Designing a minibinder against an NYN domain-containing protein

The target is an NYN domain-containing protein from the Terrabacteria group.

Target sequence: MPRYNNFAFIDSQNLNLAIRDQGWMLDFARFRIYLRDKYSIQQAFLFIGYVPENHSLYTNLQKQGYIVVFKPTLQLPAGRVKGNVDAELVLHTMIEYPNYDKALIVTGDGDFYCLVEYLIKEDKLLHLMIPQ

Starting minibinder: SPFVKMVFKSLDFEIKTAKVALELIITGETGLTVEEEKELVDQNENTAEMYEEIMKILLKDFESEEELERFKKAVKEALSLADQIKKVFEEQNS

Co-folded model of the target and the binder:
């Protein structure tokens, strides 16, 4: 088997819904172990919305081996939102580009297809995982 | 490259929203707490720096020198806005 220094970039938005529809609750600790064992994931970036009441969740995710990246969710007057919530995954995937052999992308839909096509072209895509 | 064009459009969006944020910080009309404004300032600076680093990674993927120069100007504008936002915030809260 090839020697790997692979990273995962995980959009959490629809992940729980797809696993729940399959009759179980997502266990983030078991998922982190799965990524290491099956895909040789050395670093796993988890993109999640910040809710102040959920401090213990974020702490537990970090203890489980995730790098937690908070999506921009701040609202400005006149219905403006600072930041593009989808951009964080793309930006971090490219920032880390020199540091990984291949990337595993976990997303709930096709919003990242330009990134995925680029990674395929560059032979840097390990796998695209789309939970239902 | 379609990917470079998508990244460029995303940078243009960040510039537009940074200009709005700067105006609102100057007038005191963000509707945010001081801690939330600090998070906005820090996030904006980090995002601008990420686009600068990504430009270096994507150098081979620009279709022309003109496209690269336009992207460089946009990165410089984003960095300048981030500095202005940070300075105004610090002046208001020092």
């Amino acid at each position: 088997m090839p020697r790997y220094n692979n990273f995962a970039f995980i959009d959490s938005q629809n992940l729980n819904l797809a696993i729940r529809d399959q009759g179980w609750m997502l266990d983030f600790a078991r998922f982190r172990i799965y990524l290491r064992d099956k895909y040789s994931i050395q670093q796993a970036f988890l993109f999640i919305g910040y809710v102040p009441e959920n401090h213990s969740l974020y702490t537990n995710l970090q203890k489980q081996g995730y790098i937690v990246v908070f999506k921009p969710t701040l609202q400005l007057p006149a219905g403006r939102v600072k930041g593009n919530v989808d951009a964080e995954l793309v930006l971090h995937t490219m920032i880390e580009y020199p540091n990984y052999d291949k990337a595993l992308i976990v997303t709930g839909d096709g919003d990242f297809y330009c990134l995925v096509e680029y990674l395929i072209k560059e032979d840097k895509l390990l796998h695209l995982m789309i939970p239902q | 490259s379609p990917f470079v064009k998508m990244v460029f459009k995303s940078l243009d969006f960040e510039i537009k929203t940074a200009k709005v944020a700067l105006e609102l910080i100057i007038t005191g009309e963000t509707g945010l707490t001081v801690e939330e404004e600090k998070e906005l300032v820090d996030q904006n600076e980090n995002t601008a720096e990420m686009y600068e680093e990504i430009m270096k990674i994507l150098l081979k993927d620009f279709e022309s020198e003109e496209e690269l120069e336009r992207f460089k100007k946009a990165v410089k504008e984003a960095l300048s806005l981030a500095d202005q936002i940070k300075k105004v915030f610090e002046e208001q809260n020092s």

All structures here are computed, so every effect on binding is a prediction rather than a measurement.

Design 1. With T17D+E29K, predicted affinity increases, and this becomes the working design. Binder position 17, in helix 1, lies against target K82 both before and after, while loop position 29 still only grazes target P77. Binder L32 gains contact with target L76. An aspartate beside a lysine is plausibly favorable, but no salt bridge appears between them in this model, and the gain cannot be assigned to either substitution.

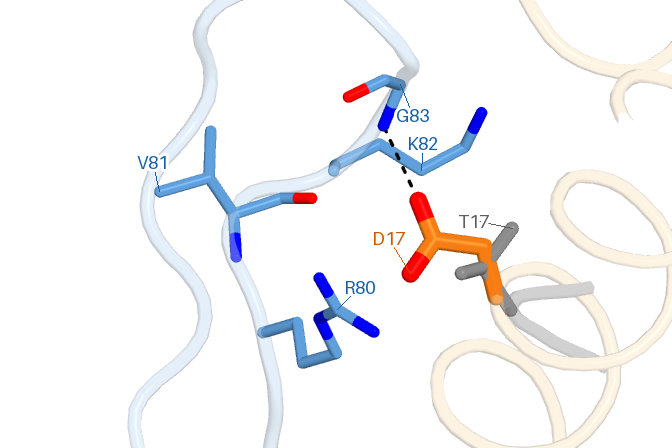
T17D beside target R80, V81, K82 and G83, with the old side chain gray, the new one orange and target residues blue. Each close-up shows one of several predicted models, with close polar atoms joined by dashes; the discussion ignores those that don't recur across predictions.

Design 2. F3Q+M6F+T30D+E36L is predicted to be very harmful and is discarded. The model cannot place this binder reliably, so its new contacts are unknown. In the working design, F3 in helix 1 nestles among target V90, M94, C114, L115 and Y118, a hydrophobic patch that polar glutamine would probably fill poorly. Binder M6 and E36, which touch target C114 and L74, also change, as does the peripheral T30.

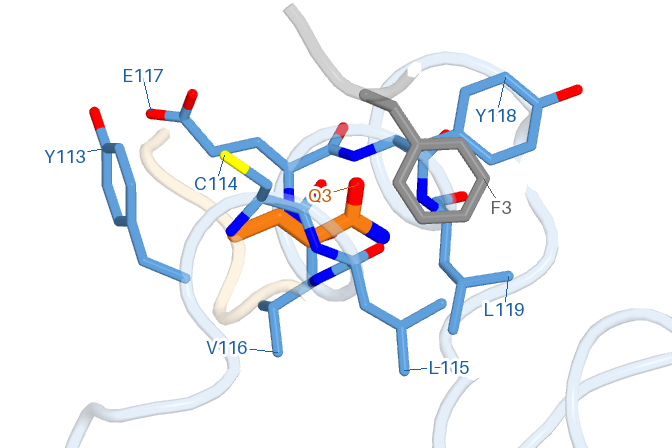
F3Q, overlaid on the working design's pose, with target residues Y113 through L119.

Design 3. G31L+E53G is expected to reduce affinity sharply, and no dependable complex emerges, so the working design stands. Binder G31 sits in a loop brushing target P77, and E53 in helix 2 rests on target I95. Leucine may restrict a loop that needs glycine's flexibility, while a new glycine removes a side-chain contact and may loosen the helix.

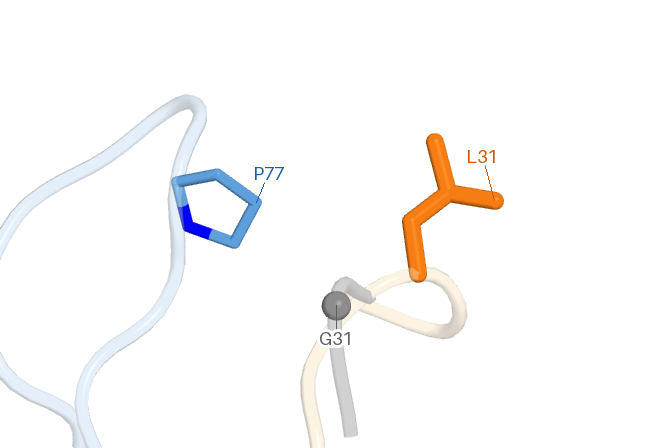
G31L near target P77, superimposed on the working design's pose.

Design 4. With S10A+Q43V+Y51L+I54M, the modelled interface deteriorates greatly, and the set is dropped. Binder S10 and Q43 make only glancing contacts, but Y51 lies on target L91 and I54 meets target L91, M94 and I95. Both helix 2 replacements are hydrophobic, so shape may matter as well as character. With the binder's placement uncertain, that remains an inference.

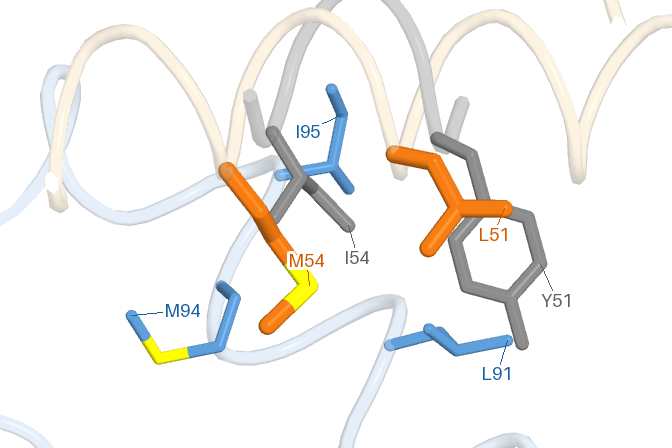
I54M and Y51L with target L91, M94 and I95.

Design 5. F3V+N44T is predicted to bind much more weakly and is not kept. Of the hydrophobic patch that binder F3 covers, V3 reaches only target Y118, which suggests that valine is too small. In helix 2, T44 loses the faint contact of N44 with target K82. Binder E39 also leaves target L74, and new contacts from binder I57 to target I95 and from binder L58 to target M94 do not compensate.

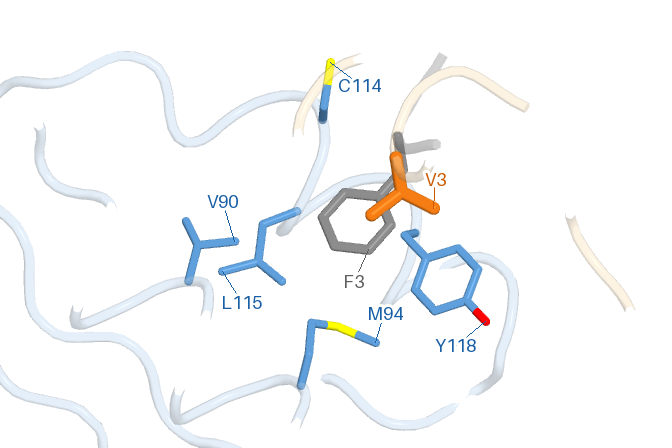
F3V with target V90, M94, C114, L115 and Y118.

Design 6. For E14N+A21L+L32Y+K60R, predicted affinity decreases steeply, leaving the working design unchanged. Neutral asparagine cannot keep the salt bridge from binder E14 to target K82, and tyrosine may crowd the loop where L32 meets target L76. Arginine could in principle preserve the pairing of K60 with target E122, and A21 has no stable contact to lose. The binding arrangement is too uncertain to separate these effects.

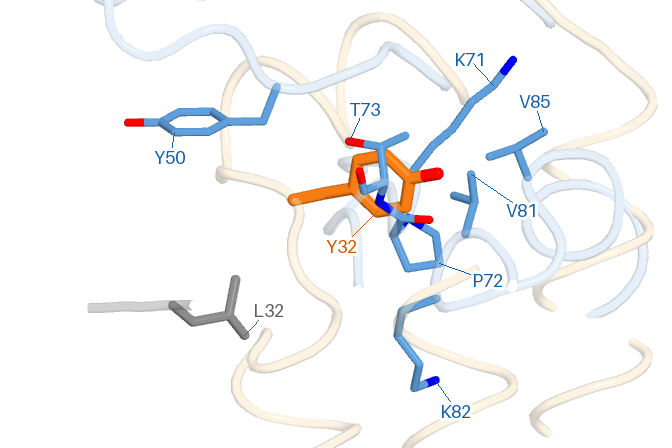
L32Y, overlaid on the working design's pose, with target Y50, K71, P72, T73, V81, K82 and V85.

Design 7. P2F+T47K+E53I+I54A is expected to reduce affinity greatly and is set aside, with no reliable placement on the target. Alanine is probably too short to replace binder I54 against target L91, M94 and I95, and the neighboring E53 loses its charge. Lysine at 47 brings a charge near the hydrophobic target L91, while P2F alters a residue that only skims target C114.

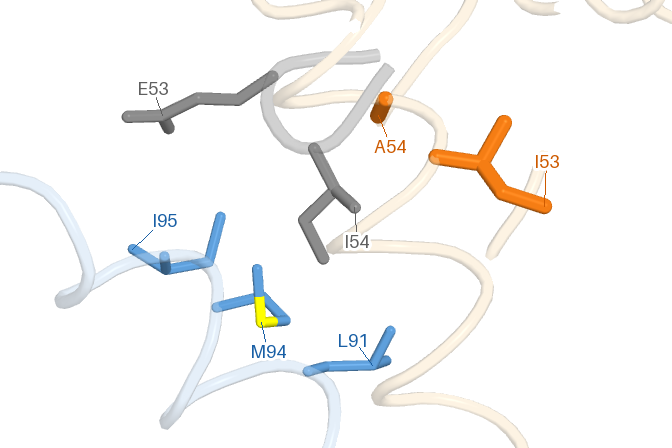
I54A and E53I, laid onto the working design's pose, beside target L91, M94 and I95.

Design 8. K29I+E36I is predicted to be strongly harmful, and neither substitution is retained. Binder K29 has only a slight contact with target P77, and E36 in helix 2 leans on target L74. Isoleucine might seem a good partner for such nonpolar residues, yet the model finds no convincing complex. The contacts do not explain this result.

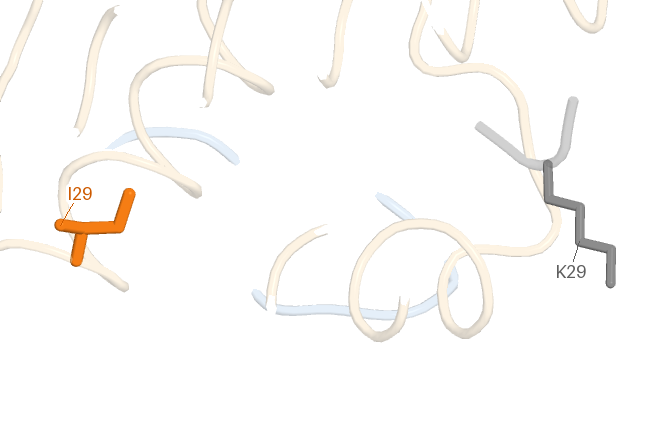
K29I, superimposed on the working design's pose, with no target residue near enough to draw.

Design 9. With F3Y+Q43S, predicted affinity decreases markedly, so the working design stays. The binder's position becomes uncertain. Tyrosine keeps the ring of F3 but adds a hydroxyl, which may be costly to bury in the patch around target V90 and L115. Serine shortens a helix 2 side chain that already scarcely reaches target P72, L74 and K82.

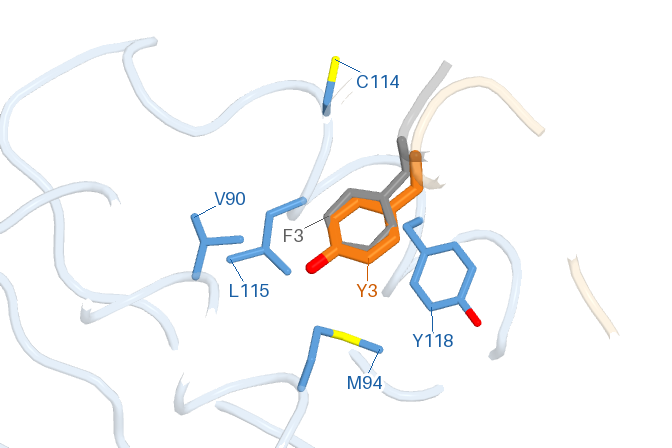
F3Y among target V90, M94, C114, L115 and Y118.

Design 10. The modelled interface deteriorates severely with E14D+T30S+L40K+D61P, which is discarded. No trustworthy arrangement results. Proline cannot reproduce the hydrogen bond from binder D61 to target Y118 and may distort helix 2. Lysine replaces L40, which lies on target L74 and K82, and could repel the latter. E14D shortens a salt-bridge partner of that same lysine, while T30S trims a marginal loop contact.

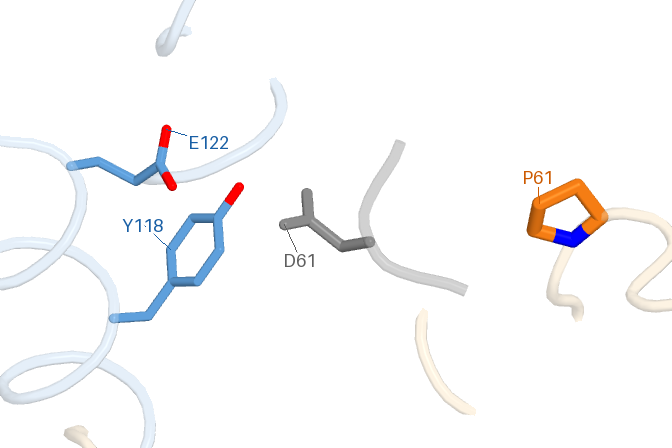
D61P, overlaid on the working design's pose, next to target Y118 and E122.

Design 11. F13V+L24W+E39K+I57R is predicted to bind far more weakly, with no settled position on the target, and is not carried forward. Arginine puts a charge where binder I57 lies against target M94, Y97 and P98, and tryptophan may be too bulky to replace L24 against target L76 and P77. Binder E39, which touches target L74, reverses charge. F13 has no persistent contact in the working design.

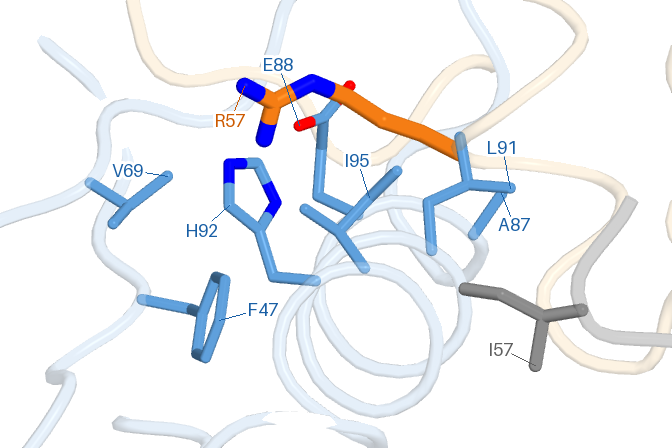
I57R, laid onto the working design's pose, with target F47, V69, A87, E88, L91, H92 and I95.

Design 12. F3L+I54N is expected to reduce affinity substantially and is dropped. The model cannot dock it with confidence. Binder F3 and I54 both contact target M94, so the pair alters one hydrophobic surface from both helices. Leucine lacks the broad face of phenylalanine and asparagine is polar, so either could weaken the packing.

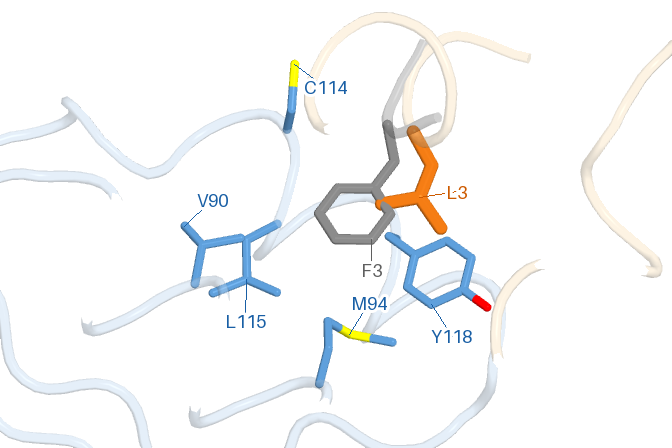
F3L, superimposed on the working design's pose, among target V90, M94, C114, L115 and Y118.

Design 13. Predicted affinity decreases sharply with L40E+L58Y, and the working design is kept. Glutamate at binder position 40 could attract target K82 but gives up leucine's nonpolar surface against target L74. At 58, tyrosine may not fit where leucine meets target Y118. Both ideas are tentative because the complex is poorly defined.

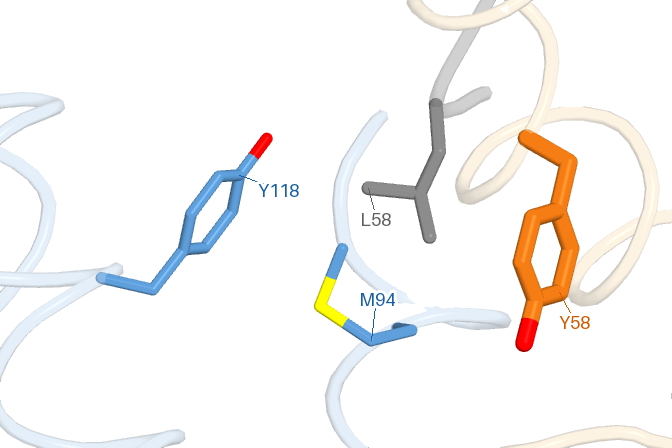
L58Y, overlaid on the working design's pose, near target M94 and Y118.

Design 14. F3Q+A21Y+T30L+E53V is predicted to be highly harmful and is left behind, again without a credible complex. As in design 2, glutamine replaces the binder ring that covers the target's hydrophobic patch. The accompanying substitutions differ, which adds suspicion to F3Q without isolating it. They enlarge the non-contacting A21, alter the loop near target Q75 to P77, and remove the glutamate resting on target I95.

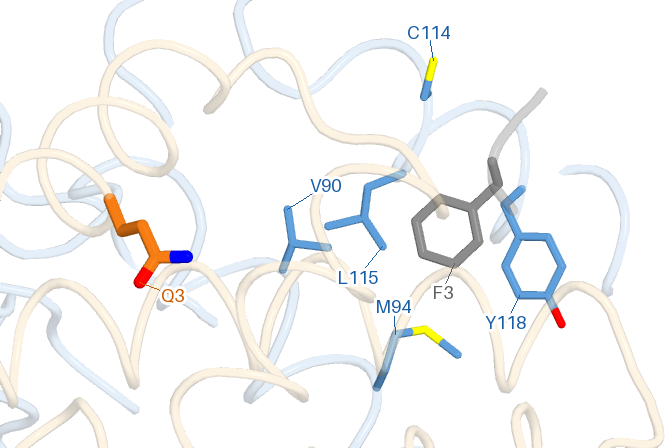
F3Q, laid onto the working design's pose, with target V90, M94, C114, L115 and Y118.

Design 15. With F3Y+L58F, the modelled interface deteriorates drastically, and the working design remains. Binder F3 and L58 both touch target Y118, so enlarging them together may overcrowd that spot, although the new arrangement is unreliable. Alongside design 9, this suggests that even one added hydroxyl at position 3 may be unwelcome.

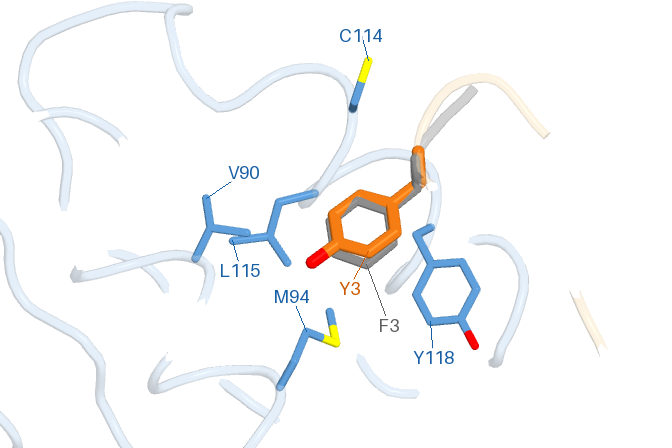
F3Y shown with target V90, M94, C114, L115 and Y118.

Design 16. S1M+S10M+K16E+Q43Y is predicted to bind more tightly and becomes the working design. At the binder's N-terminus, M1 reaches target C114, where serine had no stable contact. In helix 1, S10 only brushed target N84 and A87, whereas M10 lies against A87, V90 and L91. In helix 2, Y43 replaces the light touches of glutamine with packing against target P72, K82 and G83. E16, like K16, makes no steady contact. Target K82 also gains a salt bridge from binder D17 and a hydrogen bond from binder N44, and binder F13 meets target G83. Larger side chains probably fill underused space, though no single substitution can take the credit.

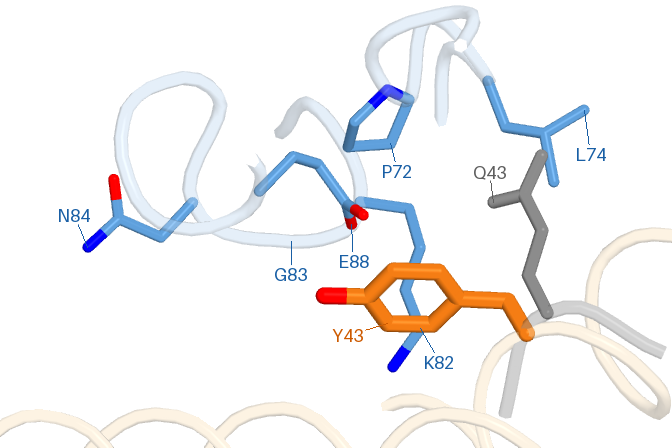
Q43Y with target P72, L74, K82, G83, N84 and E88.

Design 17. F3Y+L24E+L32E+E36D is expected to reduce affinity heavily relative to the new working design and is discarded. Its placement is unreliable. Binder L24 and L32 both rest on target L76, and two glutamates would offer this nonpolar side chain a charged surface. Aspartate shortens the reach of binder position 36 toward target L74, and F3Y again adds a hydroxyl at the hydrophobic patch.

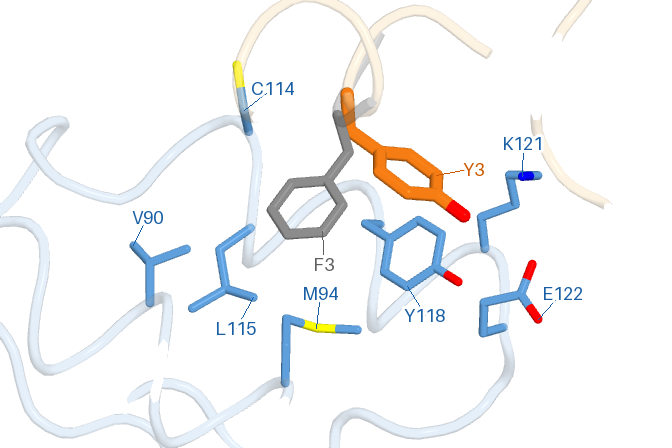
F3Y, overlaid on the working design's pose, with target V90, M94, C114, L115, Y118, K121 and E122.

Design 18. For M1L+L24Y+L40M+M50I, predicted affinity decreases greatly, and the set is not adopted. Binder L1 loses the contact M1 has with target C114, and position 24 shifts from target L76 and P77 to P77 and A78. M40 meets target L76 instead of L74 and K82, while I50 keeps target L91 and I95 but loses H92. Binder F13 also leaves target G83 and N84, and binder D17 stops packing on target K82. Modest changes in shape appear to add up to a poorer fit.

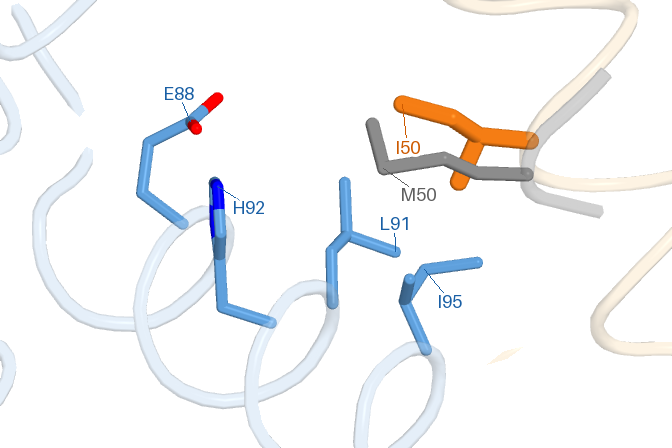
M50I with target E88, L91, H92 and I95.

The best overall is design 16, which carries S1M+S10M+K16E+T17D+E29K+Q43Y. It has a confidently modelled interface and is predicted to bind much more tightly than the starting minibinder.

Final sequence: MPFVKMVFKMLDFEIEDAKVALELIITGKTGLTVEEEKELVDYNENTAEMYEEIMKILLKDFESEEELERFKKAVKEALSLADQIKKVFEEQNS

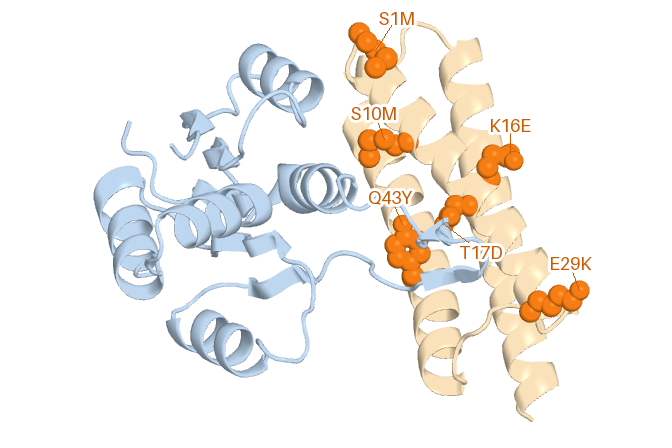
The whole final complex, with the target pale blue, the binder pale orange and side chains that differ from the start as orange spheres.

The predictions favor a binder that covers the target's helical hydrophobic surface with closely fitting nonpolar side chains. Phenylalanine at binder position 3 spans target V90, M94, C114, L115 and Y118, supported by methionines at 1, 6 and 10. From helix 2, binder M50, Y51, I54, I57 and L58 cover the adjoining surface, including target L91, M94, I95 and Y118.

Around target K82 and G83, the favored arrangement combines packing from binder F13, L40 and Y43 with polar partners. Binder D17 forms a salt bridge to K82 and a hydrogen bond to the G83 backbone, while N44 hydrogen-bonds to K82. Leucines at binder positions 24 and 32 suit target L76. At the other end of the interface, binder K60 pairs with target E122, and binder D61 hydrogen-bonds to target Y118 and pairs with K121, despite lying near the like-charged E122.

The predictions argue against replacing binder F3 or I54, putting charges in place of the contacting leucines and isoleucines, or introducing glycine or proline into helix 2. Because every substitution comes with others, these are patterns across designs rather than isolated effects. The favored approach is to preserve the established packing and extend side chains where they fall just short of the target.